# A nanobody against RelE, edit by edit

The target is the addiction module toxin RelE.

Target sequence: MYTVDYTRQALKTHSKLPRNIALQIREKMADITEDPYAQHGNVTKLQNRAGYGLRVGDWRVIYNIDRGKTIIIVIKIGTRGEVYR

Starting nanobody, numbered sequentially along the chain: EVQLLESGGGEVQPGGSLRLSCAASGFTVSDIEMSWYRQAPGKQREWVSTIFISGRTHYAESVKGRFTISRDNAKNTLYLQMSSLRAEDTAVYYCARNGVYVSSFYSGRGSDVWGQGTLVTVKP

This is the structural model for those sequences.
């Protein structure tokens, strides 16, 4: 079973999100950890970098999967323009 | 004042069943993630199950297929239906309201309100 870890930057951003967005991200990340390589709605593999992008409304969650440690790492949370810089 | 009150614990034979209840006050159980945890004597508290706002459920591997988390929104109550109980399920069971914001891995889950617990004893 995978676990989810958030970078310090991602934790800080999550703590400032609207309540409904924060809760939706928590649920979607829990679903992803249950089967990280299944098809999940609103998830795409990133171009030109490792990892995946989850879309929640106008927000994006950038995460990577560490198969060796069975960990999903949420790297960054931000709006569409912010996360792709 | 937010409160959680567990009930339904007791003694049961191996293979038996129990249903735990958690009456909530001061908030609506369907508006936030709710979880069950357990703590066996001399062990750390461990996560058992979570029900999300959408109604989706997740379970610790040790209880999958045997335990079912649910809620009754009209009664503002969380449940844990336990079946096929084993000696290793003996523990004090706690219901908890999770936080809105992430703070730790699965083991912490960011719970901000806890009940007093209800004891489940599975006889050897």
């Amino acid at each position: 079973m995978y676990t989810v870890d958030y970078t310090r930057q991602a934790l800080k951003t999550h703590s400032k999100l609207p309540r409904n967005i924060a809760l939706q991200i928590r649920e979607k990340m829990a679903d992803i950890t249950e089967d990280p390589y299944a098809q999940h709605g609103n998830v795409t593999k990133l171009q030109n970098r490792a990892g995946y992008g989850l879309r929640v409304g106008d927000w994006r969650v950038i995460y990577n999967i560490d198969r060796g440690k069975t960990i999903i790492i949420v790297i960054k949370i931000g709006t569409r323009g912010e996360v792709y810089r | 004042e937010v409160q959680l009150l567990e009930s339904g614990g007791g003694e049961v034979q191996p293979g038996g069943s129990l249903r735990l209840s958690c009456a909530a006050s001061g908030f609506t159980v369907s508006d936030i993630e709710m979880s069950w945890y357990r703590q066996a004597p001399g062990k750390q508290r461990e996560w058992v199950s979570t029900i999300f706002i959408s109604g989706r459920t997740h379970y610790a591997e040790s209880v999958k297929g045997r335990f079912t988390i649910s809620r009754d929104n009209a009664k503002n109550t969380l449940y844990l239906q336990m079946s096929s109980l084993r000696a290793e399920d003996t523990a004090v069971y706690y219901c908890a309201r999770n936080g809105v914001y992430v703070s730790s891995f699965y083991s912490g889950r960011g719970s901000d309100v806890w009940g007093q617990g209800t004891l489940v004893t599975v006889k050897p």

Every structure and every effect on binding described here is predicted by computation, not measured.

## The CDR loops and the target's helical face

The first variant combines H58I in CDR2 with Y101D in CDR3, and it ranks far lower than the starting design. The binder's His58 lies against target Ala30, Asp31 and Glu34, hydrogen-bonding to the aspartate. Its Tyr101 rests on target His14, Ser15 and Ala22 and bonds to the backbone of Leu17. The variant cannot be placed reliably on the target. Losing a hydrogen-bonding ring could be costly at either site, but the two effects cannot be separated here.

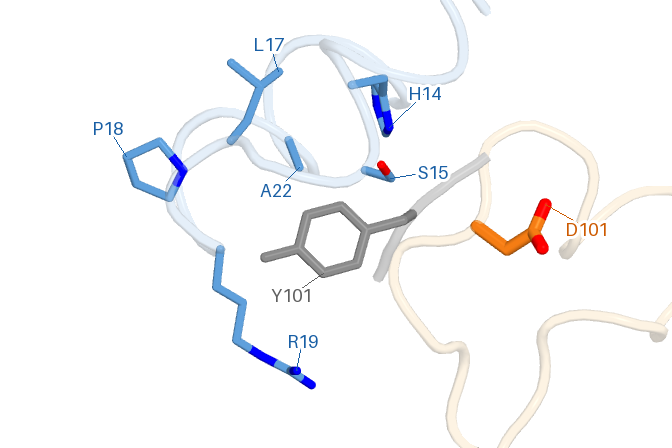
The Y101D site beside target His14, Ser15, Leu17 and Ala22, with the old side chain in gray, the new one in orange and target residues in blue. Throughout, dashed lines are the polar contacts of just the one model drawn; only those that persist from model to model count as bonds in the text.

I32Y, in CDR1, is favored by the calculation and becomes the incumbent, the design on which further edits are made. Both isoleucine and tyrosine only graze target Arg19, so direct contact does not explain the gain. Elsewhere, the backbone of binder Gly99 picks up a hydrogen bond to target Arg26, and binder Tyr106 meets target Asp5. The larger ring may act indirectly, by influencing how CDR3 sits.

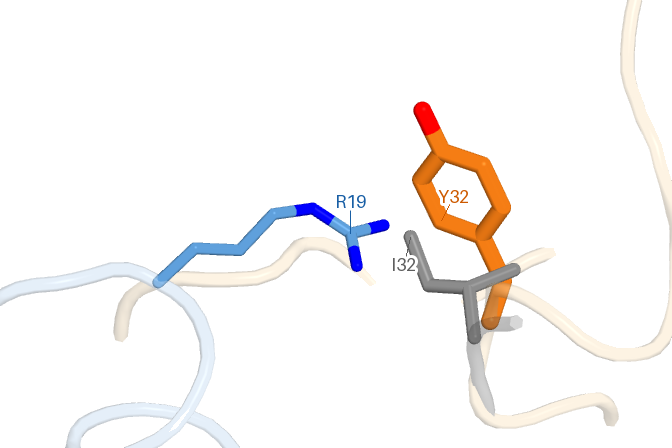
The I32Y edit, shown with target Arg19.

Next door, E33D ranks lower than the incumbent. The binder's Glu33 forms a salt bridge with target Arg26 and also leans on that arginine and on Leu23. Aspartate, a methylene shorter, keeps the bridge but gives up the packing. The binder shifts, and its Val102 comes away from target Tyr6 and Leu11. Other CDR3 contacts appear, but the result suggests that reach matters here as well as charge.

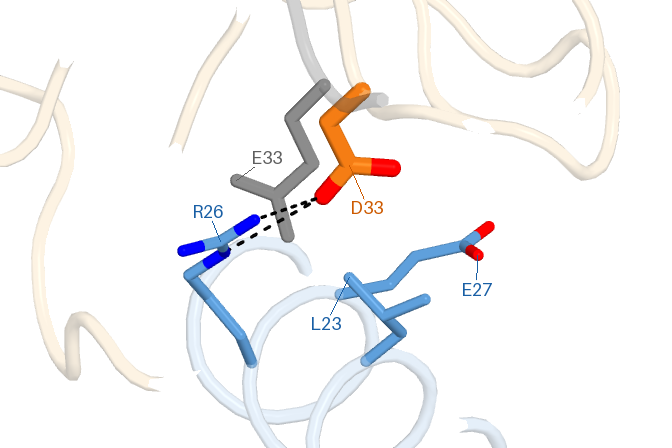
The E33D edit with target Leu23, Arg26 and Glu27.

Pairing F52H in CDR2 with S107I in CDR3 is strongly disfavored. In the incumbent, Phe52 covers target Glu27 and Ala30 on the helix, while Ser107 just brushes target Val4, Asp5 and Tyr6. No dependable complex emerges for the variant. A smaller, more polar ring may cover the helix poorly, or isoleucine may crowd the loop.

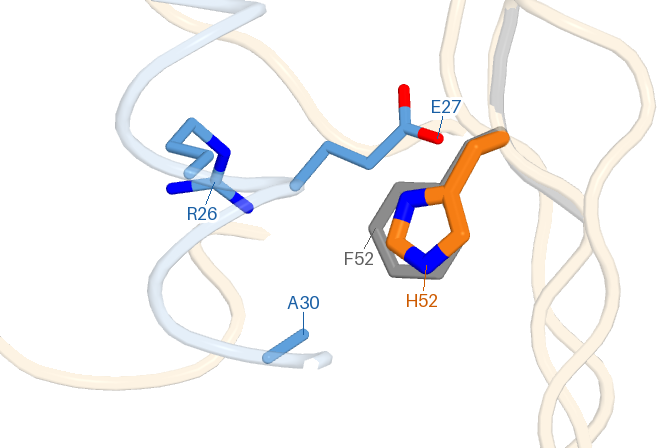
F52H near target Arg26, Glu27 and Ala30, with the variant overlaid on the earlier design's pose.

With R56K in CDR2 and V100L in CDR3, the design ranks much lower. The binder's Arg56 lies along target Asp31 and forms a salt bridge with it, and its Val100 fits against target Arg19 and Leu23. Both edits preserve chemical class, yet the binding geometry becomes uncertain. Side-chain shape presumably matters at one site or both.

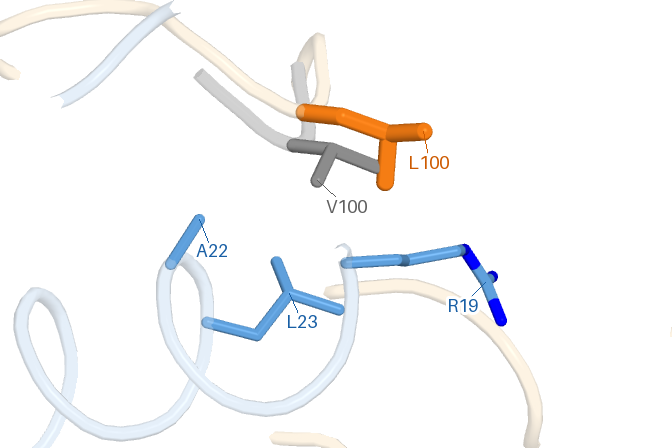
The V100L site with target Arg19, Ala22 and Leu23.

N98L, near the start of CDR3, is heavily disfavored. Neither side chain makes more than glancing contact with target Arg26. Binder Val102 gains packing on that arginine, but the main-chain hydrogen bond between binder Phe105 and target Tyr6, a strand residue, disappears. The polar asparagine may support a loop conformation that leucine cannot.

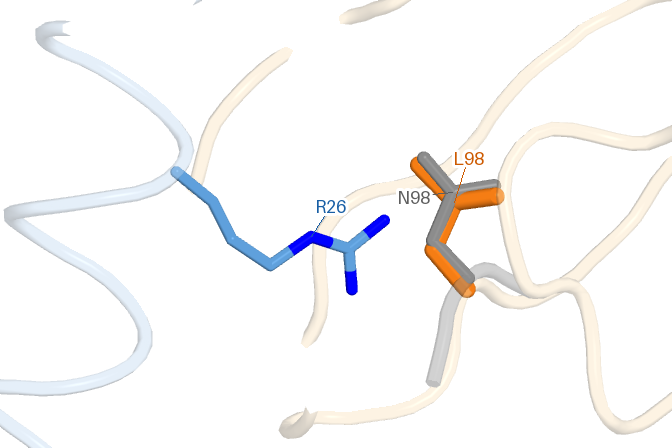
The N98L edit alongside target Arg26.

The CDR2 edit R56S ranks far below the incumbent. Serine is short and uncharged, so the salt bridge and packing with target Asp31 give way to marginal contact with Glu27 and Asp31. CDR3 contacts also rearrange, with binder Phe105 gaining target Ala30 and losing its main-chain bond to Tyr6. This acidic stretch of helix appears to need a long, positively charged partner.

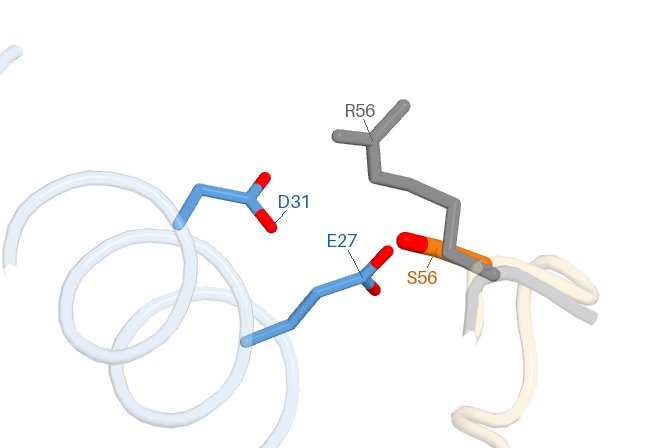
The R56S edit opposite target Glu27 and Asp31.

## CDR3 and the surface around target Tyr6, Leu11 and His14

The calculation disfavors S107T. Binder Ser107 only skims the target from Val4 to Tyr6, and threonine makes no lasting contact at all. The larger change is at binder Val102, which loses its packing on target Tyr6 and Leu11 and its backbone bond to His14. It bonds to target Arg26 instead, while binder Ser103 takes over the Tyr6 contact. A β-branched residue at 107 may disturb the loop, which would also fit the earlier variant containing isoleucine.

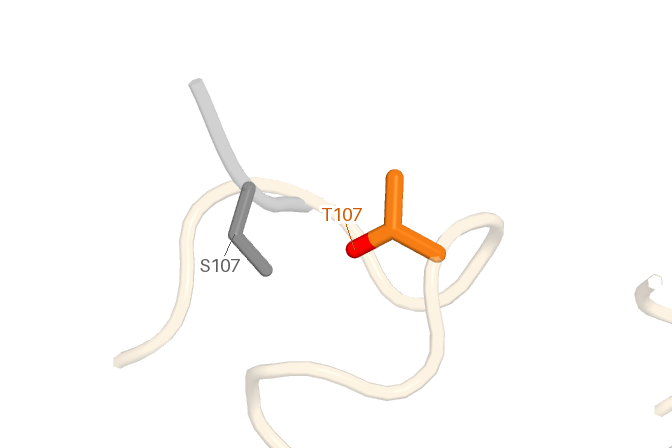
S107T with the old binder overlaid on the new pose and no target residue near enough to draw.

E33W and Y101Q together rank far lower. The first removes the charge that pairs with target Arg26 and adds considerable bulk. The second replaces the ring lying on target His14, Ser15 and Ala22 with a flexible amide. Either could account for the drop, and the modelled complex is too uncertain to read new contacts from.

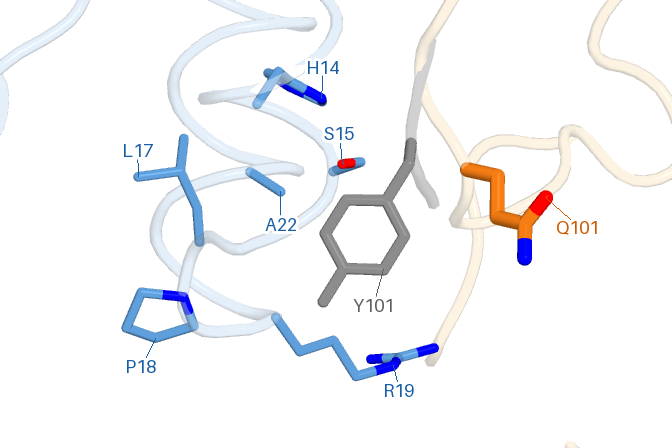
Y101Q near target His14, Ser15, Leu17 and Ala22, with the variant superimposed on the earlier design's pose.

V102S leaves the ranking essentially unchanged, and the incumbent stays. Valine packs against target Tyr6, Leu11 and His14, with a backbone bond to the histidine. Serine gives these up and bonds through its backbone to target Arg26. Its neighbors seem to compensate: binder Tyr101 bonds to target His14, Ser103 meets target Tyr6, and Ser104 bonds to target Arg26. With the backbone bonds from binder Gly99 and Phe105 also lost, this looks like an even trade between two loop arrangements.

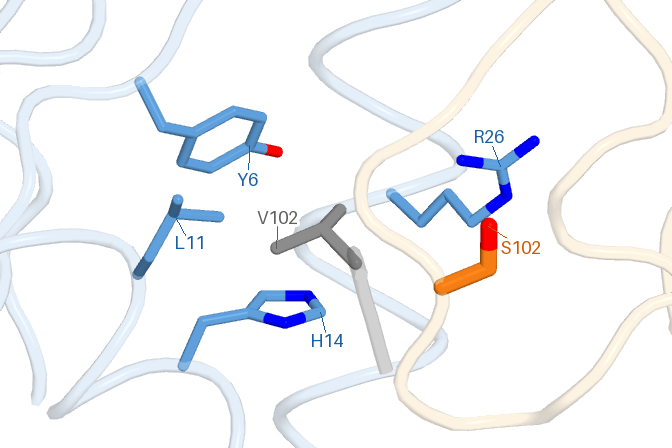
The V102S edit among target Tyr6, Leu11, His14 and Arg26.

Combining V102S with I53T in CDR2 ranks higher, and both edits enter the incumbent. Threonine rests on target Leu23 as isoleucine does, and Ser102 again trades valine's contacts for a backbone bond to target Arg26. This time the binder shifts, and its Tyr101 adds packing on target Leu17 and a hydrogen bond to the backbone of Arg19. Since V102S alone is neutral, I53T appears to make the difference, perhaps because a smaller side chain lets the binder settle differently. Whether it needs Ser102 to do so is untested.

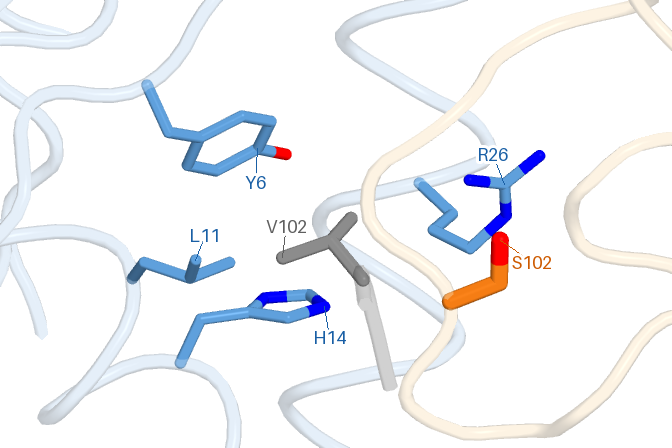
V102S in the variant that also carries I53T, with target Tyr6, Leu11, His14 and Arg26.

S103T is favored over this new incumbent and is carried forward. Serine reaches only target Tyr6, whereas threonine also contacts Leu11 and His14. Its extra methyl group probably helps cover the largely nonpolar patch vacated by binder Val102. That gain seems to outweigh the loss of the backbone bond from binder Tyr101 to target His14.

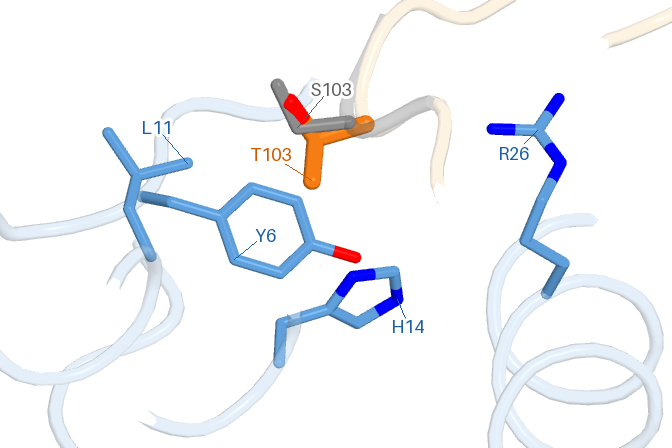
The S103T edit with target Tyr6, Leu11, His14 and Arg26.

## CDR2 and the acidic end of the helix

H58V lowers the ranking. In the incumbent, His58 lies across target Ala30, Asp31 and Glu34 and hydrogen-bonds to both carboxylates. Valine has no polar side-chain atoms and scarcely reaches Glu34. The site seems to reward a residue that both packs and donates hydrogen bonds, consistent with the earlier variant containing H58I.

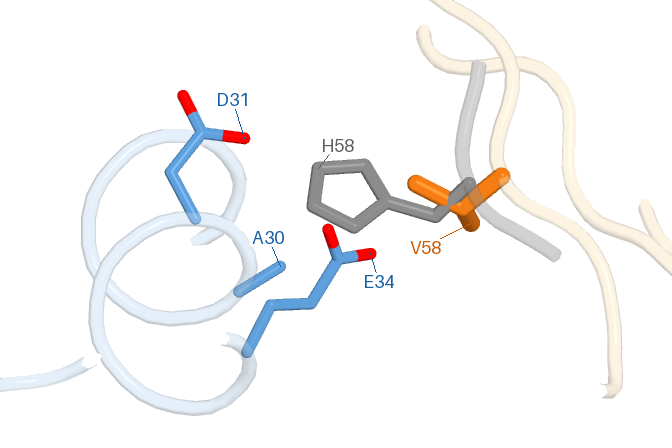
The H58V edit facing target Ala30, Asp31 and Glu34.

On its own, R56K ranks about level with the incumbent and is not kept. Lysine reproduces arginine's packing on target Glu27 and Asp31 and its salt bridge to Asp31. Set beside the serine result, this suggests that length and positive charge matter more than the guanidinium group itself. It also casts suspicion on V100L in the earlier pair, although the surrounding design has since changed.

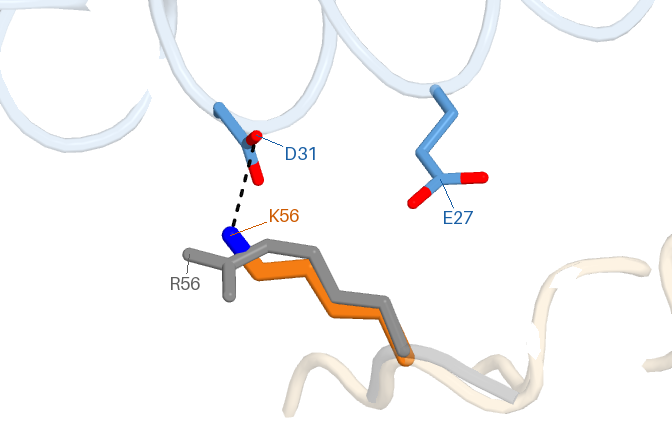
The R56K edit with target Glu27 and Asp31.

## CDR1 and CDR3 at the target's helices and loops

A variant carrying E33D and Y106G is disfavored. Aspartate again preserves the salt bridge to target Arg26. Binder Tyr106 now rests on target Met1 and hydrogen-bonds to Thr33, and glycine holds neither contact. The binder's framework Trp47 also loses target Met1, and its Arg56 stops packing on target Asp31. This pair alone cannot show how the cost divides between the edits.

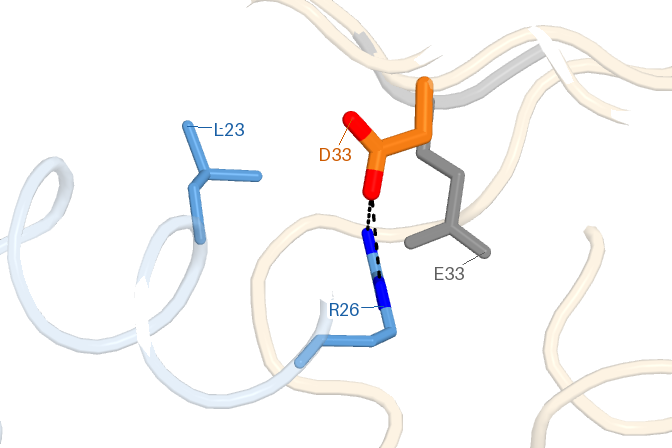
The E33D site beside target Leu23 and Arg26.

Y101T sends the design far down the ranking. The tyrosine spans target Ser15, Leu17 and Ala22 and hydrogen-bonds to the backbone of Leu17 and Arg19, around the loop between two helices. Threonine manages only a backbone bond to target His14. It still has a hydroxyl, but apparently the ring is needed to cover this surface and carry the hydroxyl far enough.

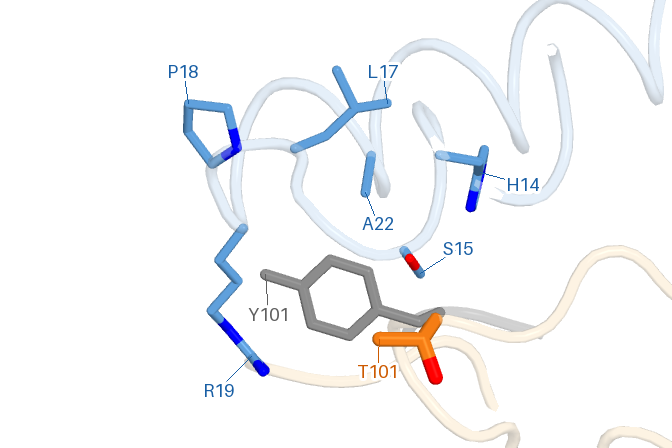
The Y101T edit with target Ser15, Leu17, Arg19, Ala22 and their neighbors.

Y106G by itself ranks lower than the incumbent. The contacts with target Met1 and Thr33 vanish, and binder His58 loses its hydrogen bond to target Glu34. The edit is therefore costly even without E33D, probably through the missing contacts and perhaps through glycine's added flexibility.

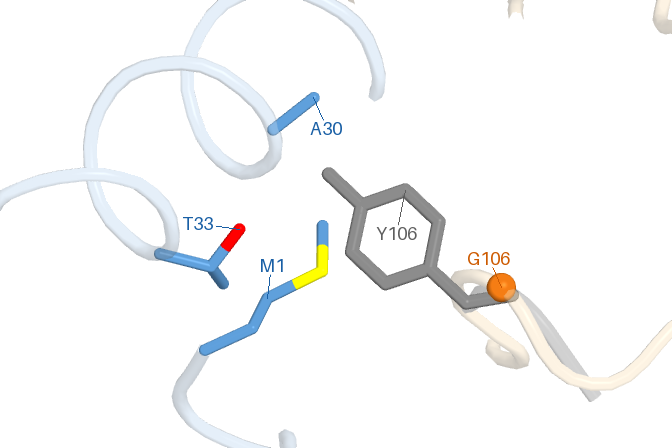
The Y106G edit near target Met1, Ala30 and Thr33.

## The interface as a whole

The best design overall carries I32Y, I53T, V102S and S103T. It ranks far higher than the start, and its interface is predicted with confidence.

Final sequence: EVQLLESGGGEVQPGGSLRLSCAASGFTVSDYEMSWYRQAPGKQREWVSTIFTSGRTHYAESVKGRFTISRDNAKNTLYLQMSSLRAEDTAVYYCARNGVYSTSFYSGRGSDVWGQGTLVTVKP

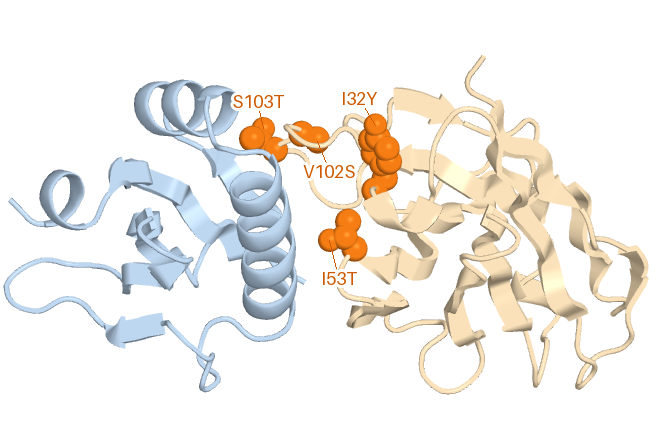
The final complex, with the target in pale blue, the binder in pale orange and side chains that differ from the start as orange spheres.

Along the target's helix, the predictions favor complementary charge with enough reach. Binder position 56 needs a long cation, arginine or lysine, for target Asp31. Histidine at 58 bonds to target Asp31 and Glu34, and glutamate is preferred to aspartate at 33, opposite target Arg26. Binder Phe52, Val100 and Phe105 supply packing, though none is tested alone, and threonine serves at 53 against target Leu23.

In CDR3, the calculation favors tyrosine at 101 for the target backbone around Leu17, and tyrosine at 106 for target Met1 and Thr33. With serine at 102, it favors threonine at 103 to cover target Tyr6, Leu11 and His14. Positions with little direct contact count too: tyrosine is favored at 32 in CDR1, whereas leucine at 98 and β-branching at 107 are best avoided. Above all, the predictions argue against removing the rings at 58, 101 and 106 or putting a short, neutral residue at 56.